Side-chain replacements in a minibinder against a Fido domain-containing protein

A histidine, polar among largely nonpolar helical neighbours, is the landmark of the site considered here. It belongs to the target, a Fido domain-containing protein from Paenibacillaceae, and the binder is a 90-residue design with three helices. All structures and binding changes are computed, not measured, with each variant judged by how a structure prediction model scores its interface.

Target sequence: MTEQLTVPQLLAIHMMHQDRFDVSPGFRNPGFLLQLVDRPLLEGFSGGGDRSSLIRQAALYWHGLARARAFRDGNAALAIHTMMTFLLLNGQELRLDEDELVEAALLCSEWQMELEDCEAWISSRLVRPAPGEPEAPIPSMDKVFPPSYDR

Starting binder: MSEELRKILEEIAEDLREVLKEIKEKGITDELEAAIKMYFVLKKYRKKVLDYLDKVSGGDASSIKLGLMMMRIFIKFLVQFIKAFKKILQ

Here is the predicted structure of the unmutated complex.
Amino acid sequence: MTEQLTVPQLLAIHMMHQDRFDVSPGFRNPGFLLQLVDRPLLEGFSGGGDRSSLIRQAALYWHGLARARAFRDGNAALAIHTMMTFLLLNGQELRLDEDELVEAALLCSEWQMELEDCEAWISSRLVRPAPGEPEAPIPSMDKVFPPSYDR
Amino acid sequence: MSEELRKILEEIAEDLREVLKEIKEKGITDELEAAIKMYFVLKKYRKKVLDYLDKVSGGDASSIKLGLMMMRIFIKFLVQFIKAFKKILQ
């Protein structure tokens, strides 16, 4: 089952960006966040977490938020990190370096990437699970932030 | 990962565990309230993380690049916090 982002989760991502970039707080278009979250079509009619469905949903978060300008500032960073958060919530990570991340965030916010470009960008960087794959350089949050809260 | 970064991440994780304990003890079910509590933990560590990233980048990374690097770290905590909060609500 594909896990979707909620409005509070989107707000948390945006709040973390606001303080870093010294951007104006508040909403430019608050109604769009409600529309984005209430879009049953983001889950698609697939009902599953197959690779192509996840890629398209991630691209919809990224492209949609970058274009919607739901907040006064910080929308480029919000959009790409929302996409990454959606993928990670659903067990997927992107292989990329920070220069690629900066370039993609700026290109999408400058209307240089259509939805299909976002899909292709994600598809070429989505890490395929492999048995015994080493953890990323930042350790799994299960080791640093263990699931002791499930006891 | 460097010892310096590992210590920062462990401090963040410890503070987030304390927030989750508070949420459970007080019976907080509102997701926005929980998200705000998590946000203030990450905000507390923002400067430490950015200072570390600036140092390991040689002091010449752009402000945008440093912010994106920091957020790449913080979204991992966000996802784990979301999962833990959902289990509390079950």

The histidine is target H81, and binder helix 3 lies across it. Helix 2 runs along the target from T6 to R20, while helix 1 meets its C-terminal tail. Each mutant is made from, and compared with, the best design so far, called the incumbent. Replacements are always in the binder.

1. L50I changes a helix 2 leucine that rests against target R20. Predicted binding is about the same, so the starting design remains the incumbent. The isoleucine finds no steady partner, and binder S63 loses a hydrogen bond to R20, which suggests that neither contact contributes much.

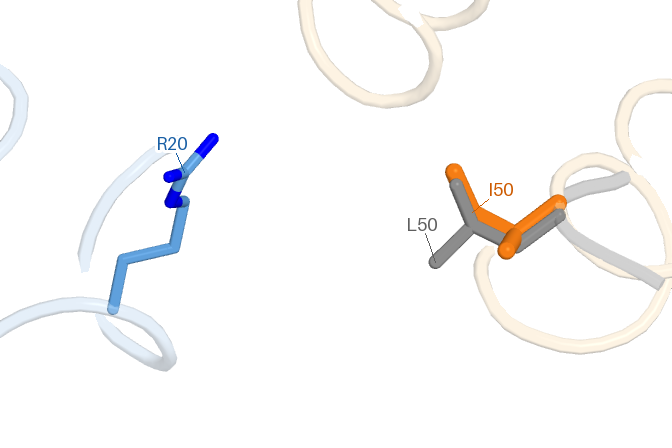
L50I beside target R20, with the old side chain in gray, the new one in orange and target residues in blue. In every panel, a dashed line is a polar contact in that particular model; some don't hold up in repeat predictions, and the text doesn't count them.

2. K43R replaces a helix 2 lysine that lies against target D19 and forms a salt bridge with it. The mutant is level with the incumbent by the score and is not kept. Arginine retains the salt bridge, while binder S63 again loses a hydrogen bond. Either positive side chain seems to serve here.

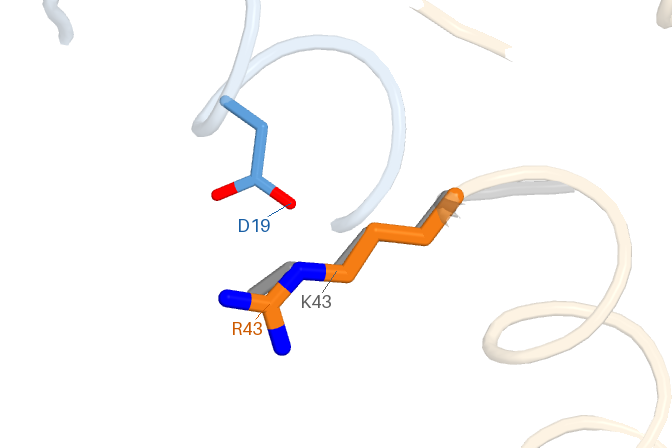
K43R next to target D19.

3. K24Q removes the charge from a helix 1 lysine that only grazes target R151. The modelled interaction is essentially unchanged. Glutamine makes an equally faint contact with target S148, so this position probably has little hold on the tail in either form.

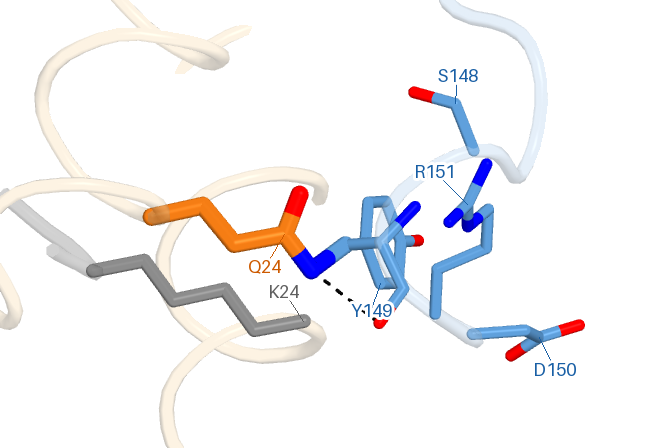
K24Q with target S148, Y149, D150 and R151.

4. I75V trims one carbon from a helix 3 isoleucine that presses on target H81. This replacement is predicted to impair binding. Valine touches target T85 instead; elsewhere, binder K87 gains contact with target Y149 and binder S63 loses a hydrogen bond. A likely explanation is that valine is too short to cover the histidine, leaving the middle of the interface less well packed.

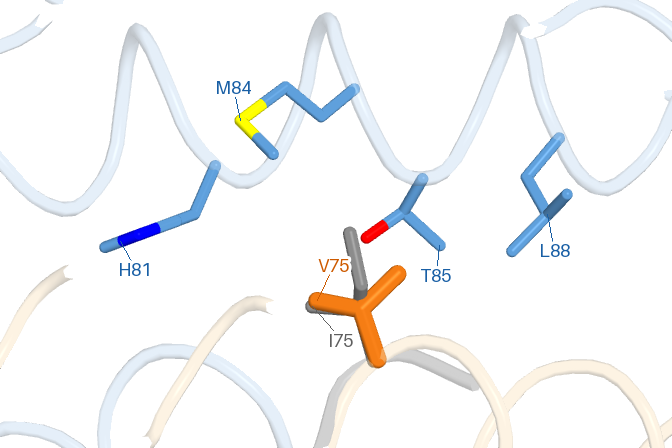
I75V among target H81, M84, T85 and L88.

5. V79W puts tryptophan in place of a helix 3 valine nestled against target L88 and L89. The modelled interaction gets far weaker. The binder can no longer be placed with confidence, so there are no new contacts to read. Presumably the large double ring cannot fit a space that suits valine.

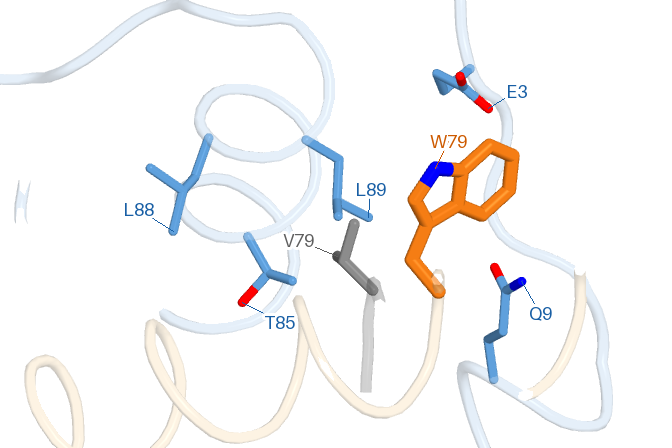
V79W with target E3, Q9, T85, L88 and L89.

6. K65Y and L78G come together in helix 3. The lysine touches target E98 and V102 and forms a salt bridge with D99, while the leucine contacts target I13 and T85. The double mutant is far inferior by the score, and no reliable complex emerges. Tyrosine gives up a charge pair, and glycine both removes packing and tends to destabilize helices. Either could be responsible, and this mutant cannot separate them.

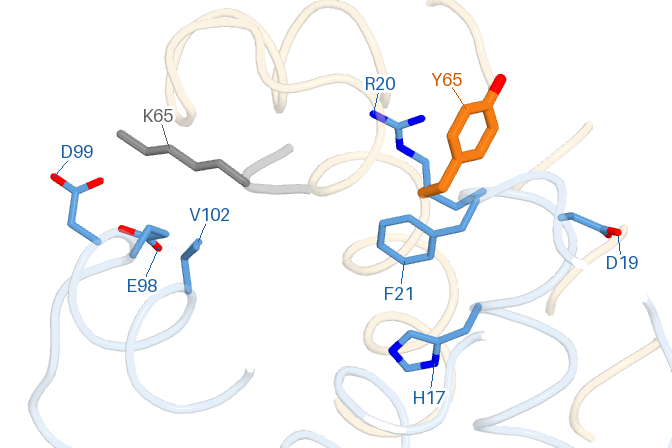
K65Y, laid onto the earlier design's pose, with target residues including E98, D99 and V102.

7. L68E substitutes glutamate for a helix 3 leucine surrounded by target A77, H81, L101 and V102. It is predicted to impair binding severely, and the binder's placement becomes uncertain. A charged group is costly to strip of water, and this mostly nonpolar pocket probably offers little in return. The nearby target E98 may add repulsion.

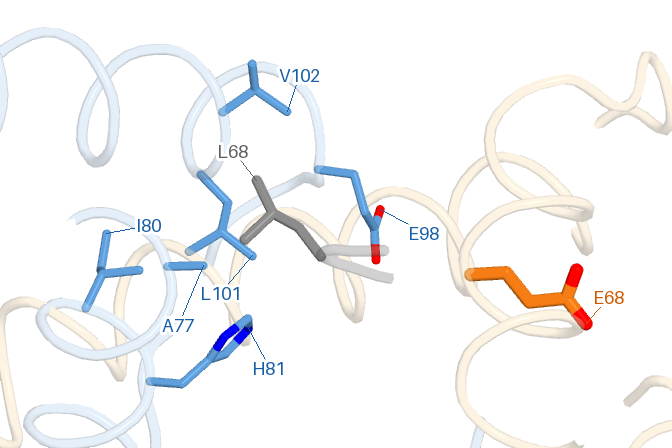
L68E, superimposed on the earlier design's pose, with target A77, I80, H81, E98, L101 and V102.

8. Q80E gives a negative charge to a helix 3 position that touches target M141 and F145. The score shows no real difference. The glutamate loses those contacts and sits near the like charge of target D142. That this costs so little suggests that the tail is an adaptable or minor part of the interface.

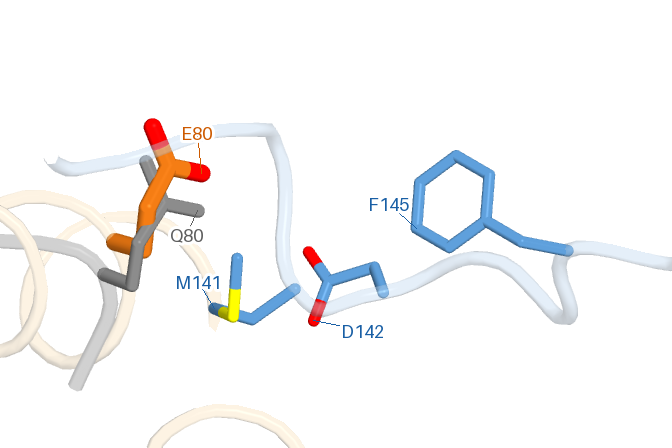
Q80E near target M141, D142 and F145.

9. L42F enlarges a helix 2 leucine in contact with target M16. Predicted binding holds steady. Phenylalanine meets the same methionine, while binder E31, L32 and Y39 each lose a packing contact. The ring appears to be tolerated, but it reaches no additional partner.

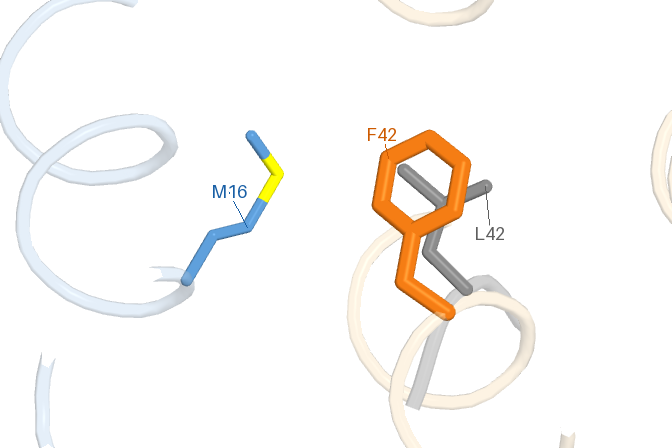
L42F against target M16.

10. L16F and K87M alter a helix 1 leucine that leans on target F145 and a helix 3 lysine that just brushes target D150. The pair ties with the incumbent by the score, so the starting design still stands. The phenylalanine contacts target M141, and the new methionine has no lasting partner. Binder Y39 and S63 each lose a hydrogen bond and binder F74 leaves target M16, with no evident net cost.

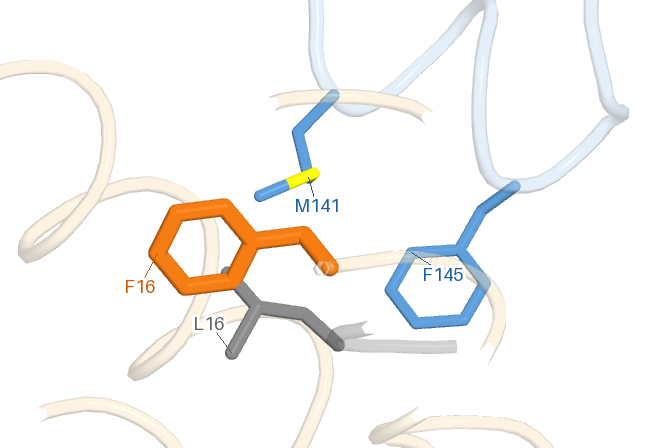
L16F with target M141 and F145.

11. L68F and L78E replace two helix 3 leucines, the first in the pocket of target A77, H81, L101 and V102, the second against target I13 and T85. Together they are predicted to improve binding, and this mutant becomes the incumbent. The binder shifts on the target. Its F68 keeps A77, L101 and V102 and newly reaches target I80 and A105, while its E78 hydrogen-bonds to H81. Among other adjustments, binder I75 gains target L88, and binder M71 loses target M16 and H17. Fuller occupation of the pocket is a plausible cause, but this comparison alone cannot assign the credit.

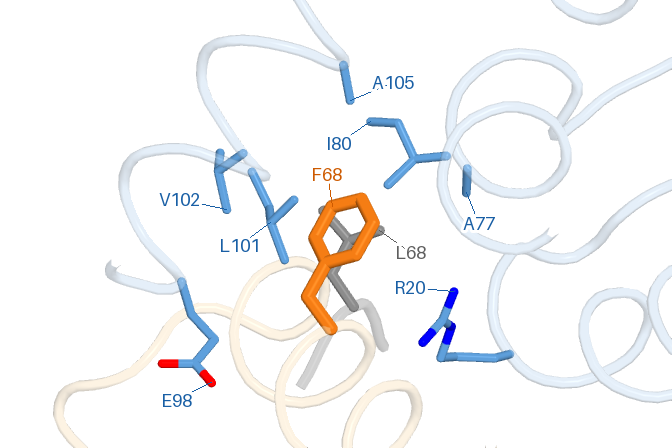
L68F with target residues including A77, I80, L101, V102 and A105.

12. K76R exchanges a helix 3 lysine, now resting on target L88, for arginine. The modelled interaction is about as strong as before, and the lysine stays. Arginine keeps L88, adds target I138 and forms a salt bridge with target E93. Charge pairs near a protein surface compete with water, which may be why the extra contacts bring no clear gain.

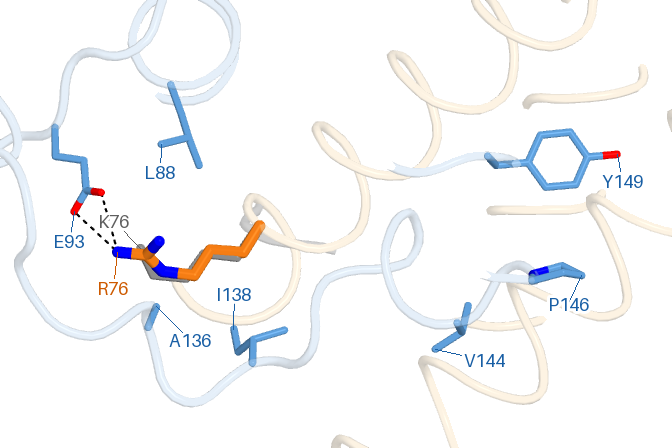
K76R with target residues including L88, E93 and I138.

13. A35L lengthens a helix 2 alanine whose only partner is target P8. The mutant is superior by the score and takes over as the incumbent. Leucine spans target P8, Q9 and A12; in addition, binder I36 meets target M15 and binder M71 meets target I80. The larger nonpolar side chain probably fills space that alanine leaves open between the two helices.

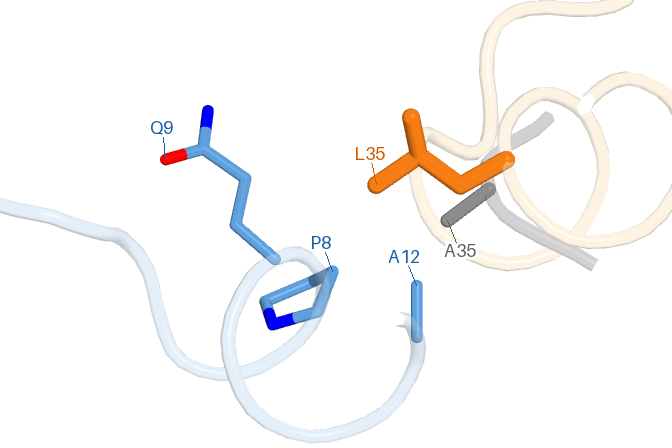
A35L beside target P8, Q9 and A12.

14. E78L returns this helix 3 position to leucine, giving up the glutamate's hydrogen bond to target H81. The modelled interaction gets stronger, and the replacement is carried forward. Leucine settles against target I13 and M16. Binder F68 gains H81, binder M71 regains M16, and binder R46 bonds to the backbone of target H17, although a few other contacts lapse. Nonpolar packing seems to suit position 78 better than a charged hydrogen-bonding group. By inference, the gain in mutant 11 comes from L68F.

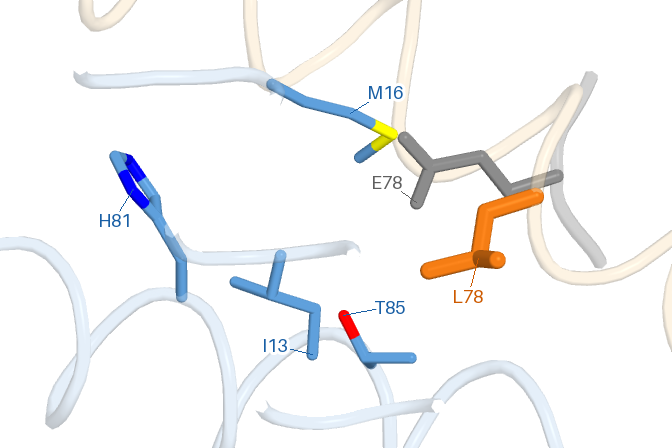
E78L among target I13, M16, H81 and T85.

15. F68R puts arginine where the phenylalanine contacts target A77, I80, H81, L101, V102 and A105. By the score, the result is far inferior to the incumbent, and the model finds no dependable arrangement for the complex. Taken with L68E, this suggests that the pocket rejects charge of either sign, and that a large side chain helps only if it is nonpolar.

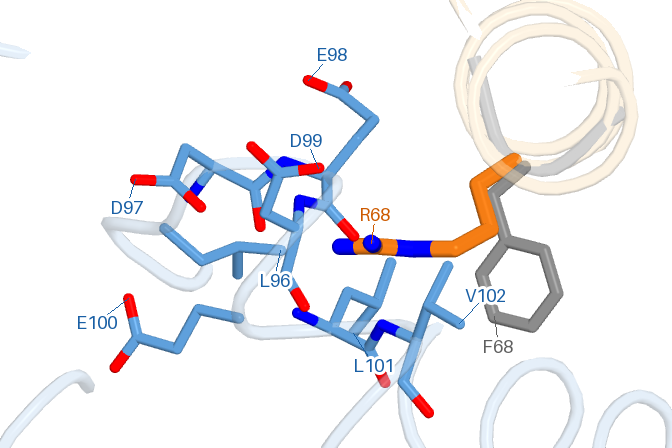
F68R, laid onto the earlier design's pose, with the target stretch from L96 to V102.

16. L32F and K76M change a helix 2 leucine on target P8 and a helix 3 lysine on target L88 and I138. Predicted binding hardly moves, and neither is kept. The phenylalanine adds target L11 to P8, while the methionine trades the lysine's partners for target M141. Both replacements may be neutral, or their effects may cancel.

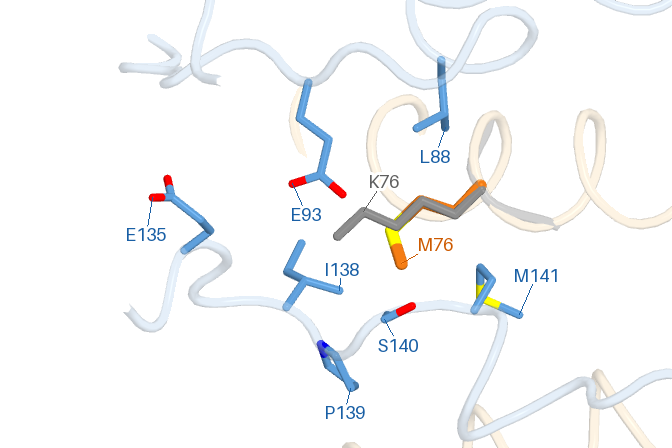
K76M with target residues including L88, I138 and M141.

17. L20Y and I75N replace a helix 1 leucine that skims target M141 and V144 and the helix 3 isoleucine seated on target H81, M84 and T85. The combination is predicted to impair binding. Tyrosine makes no consistent contact, asparagine hydrogen-bonds to T85, and binder R46 loses its bonds to the target backbone. Lost nonpolar packing at position 75 would agree with I75V, although a contribution from L20Y cannot be excluded.

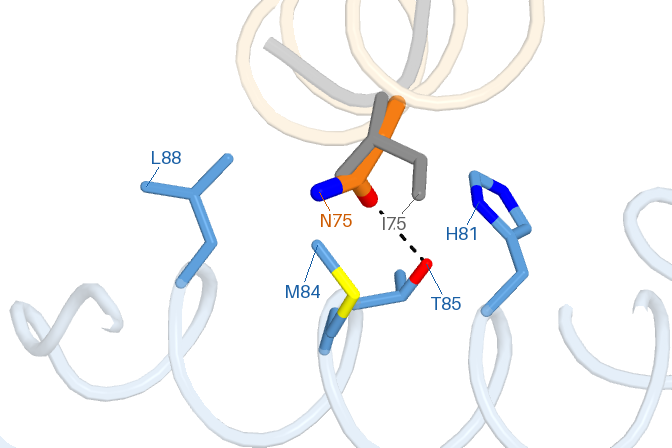
I75N among target H81, M84, T85 and L88.

18. K83H replaces a helix 3 lysine that now makes only glancing contact with target L89. The two designs are comparable by the score, so the incumbent stays. Histidine lies against L89 and hydrogen-bonds to target E3, and binder I82 also reaches L89. The contacts alone do not explain why these additions bring no advantage.

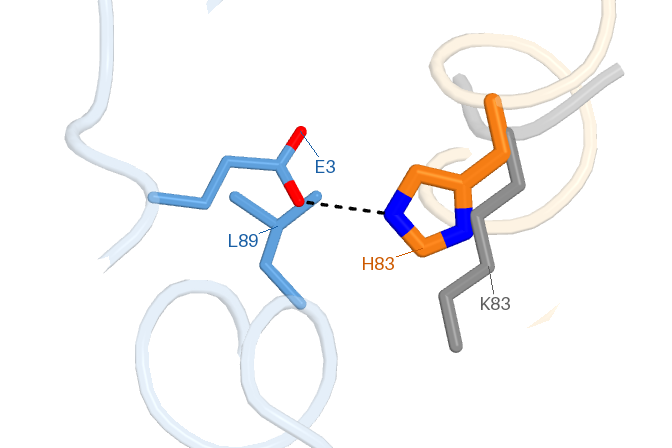
K83H with target E3 and L89.

The best design overall is mutant 14, which is far superior to the start by the score and has a confidently predicted interface. It differs from the start only by A35L and L68F, since position 78 is back to leucine.

Final binder: MSEELRKILEEIAEDLREVLKEIKEKGITDELEALIKMYFVLKKYRKKVLDYLDKVSGGDASSIKLGFMMMRIFIKFLVQFIKAFKKILQ

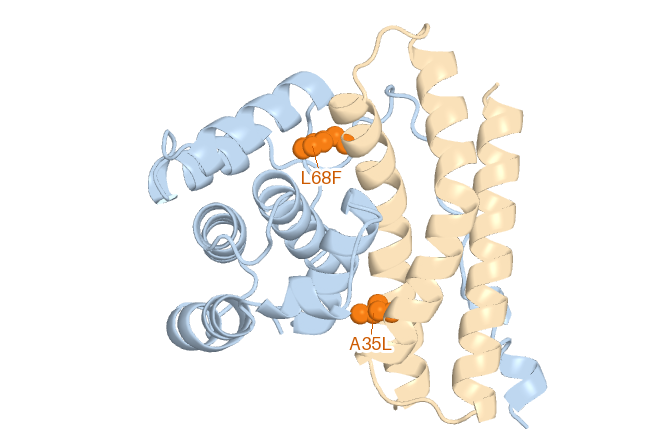
The whole final complex, with the target in pale blue, the binder in pale orange and the side chains that differ from the start, L35 and F68, as orange spheres.

For this target, the predictions favor a closely fitted nonpolar face on binder helix 3, around target H81. Position 68 does best with phenylalanine, which fills the pocket of target A77, I80, H81, L101, V102 and A105. Position 75 favors isoleucine over the shorter valine, position 78 favors leucine over glutamate, and position 79 favors compact valine over tryptophan. On helix 2, leucine is preferred to alanine at position 35, where it covers target P8, Q9 and A12.

Polar contacts border this core in the model. Binder K43 and R46 pair with target D19, binder K65 and R72 pair with target D99 and E98 respectively, and binder E31 hydrogen-bonds to target T6 and Q9, though the worth of each is not isolated. Extra polar contacts from positions 76 and 83 make little predicted difference, as do most replacements facing the target's tail. The predictions argue against charge at position 68, great bulk at 79, and shrinking the nonpolar side chains of the core or trading them for hydrogen bonds.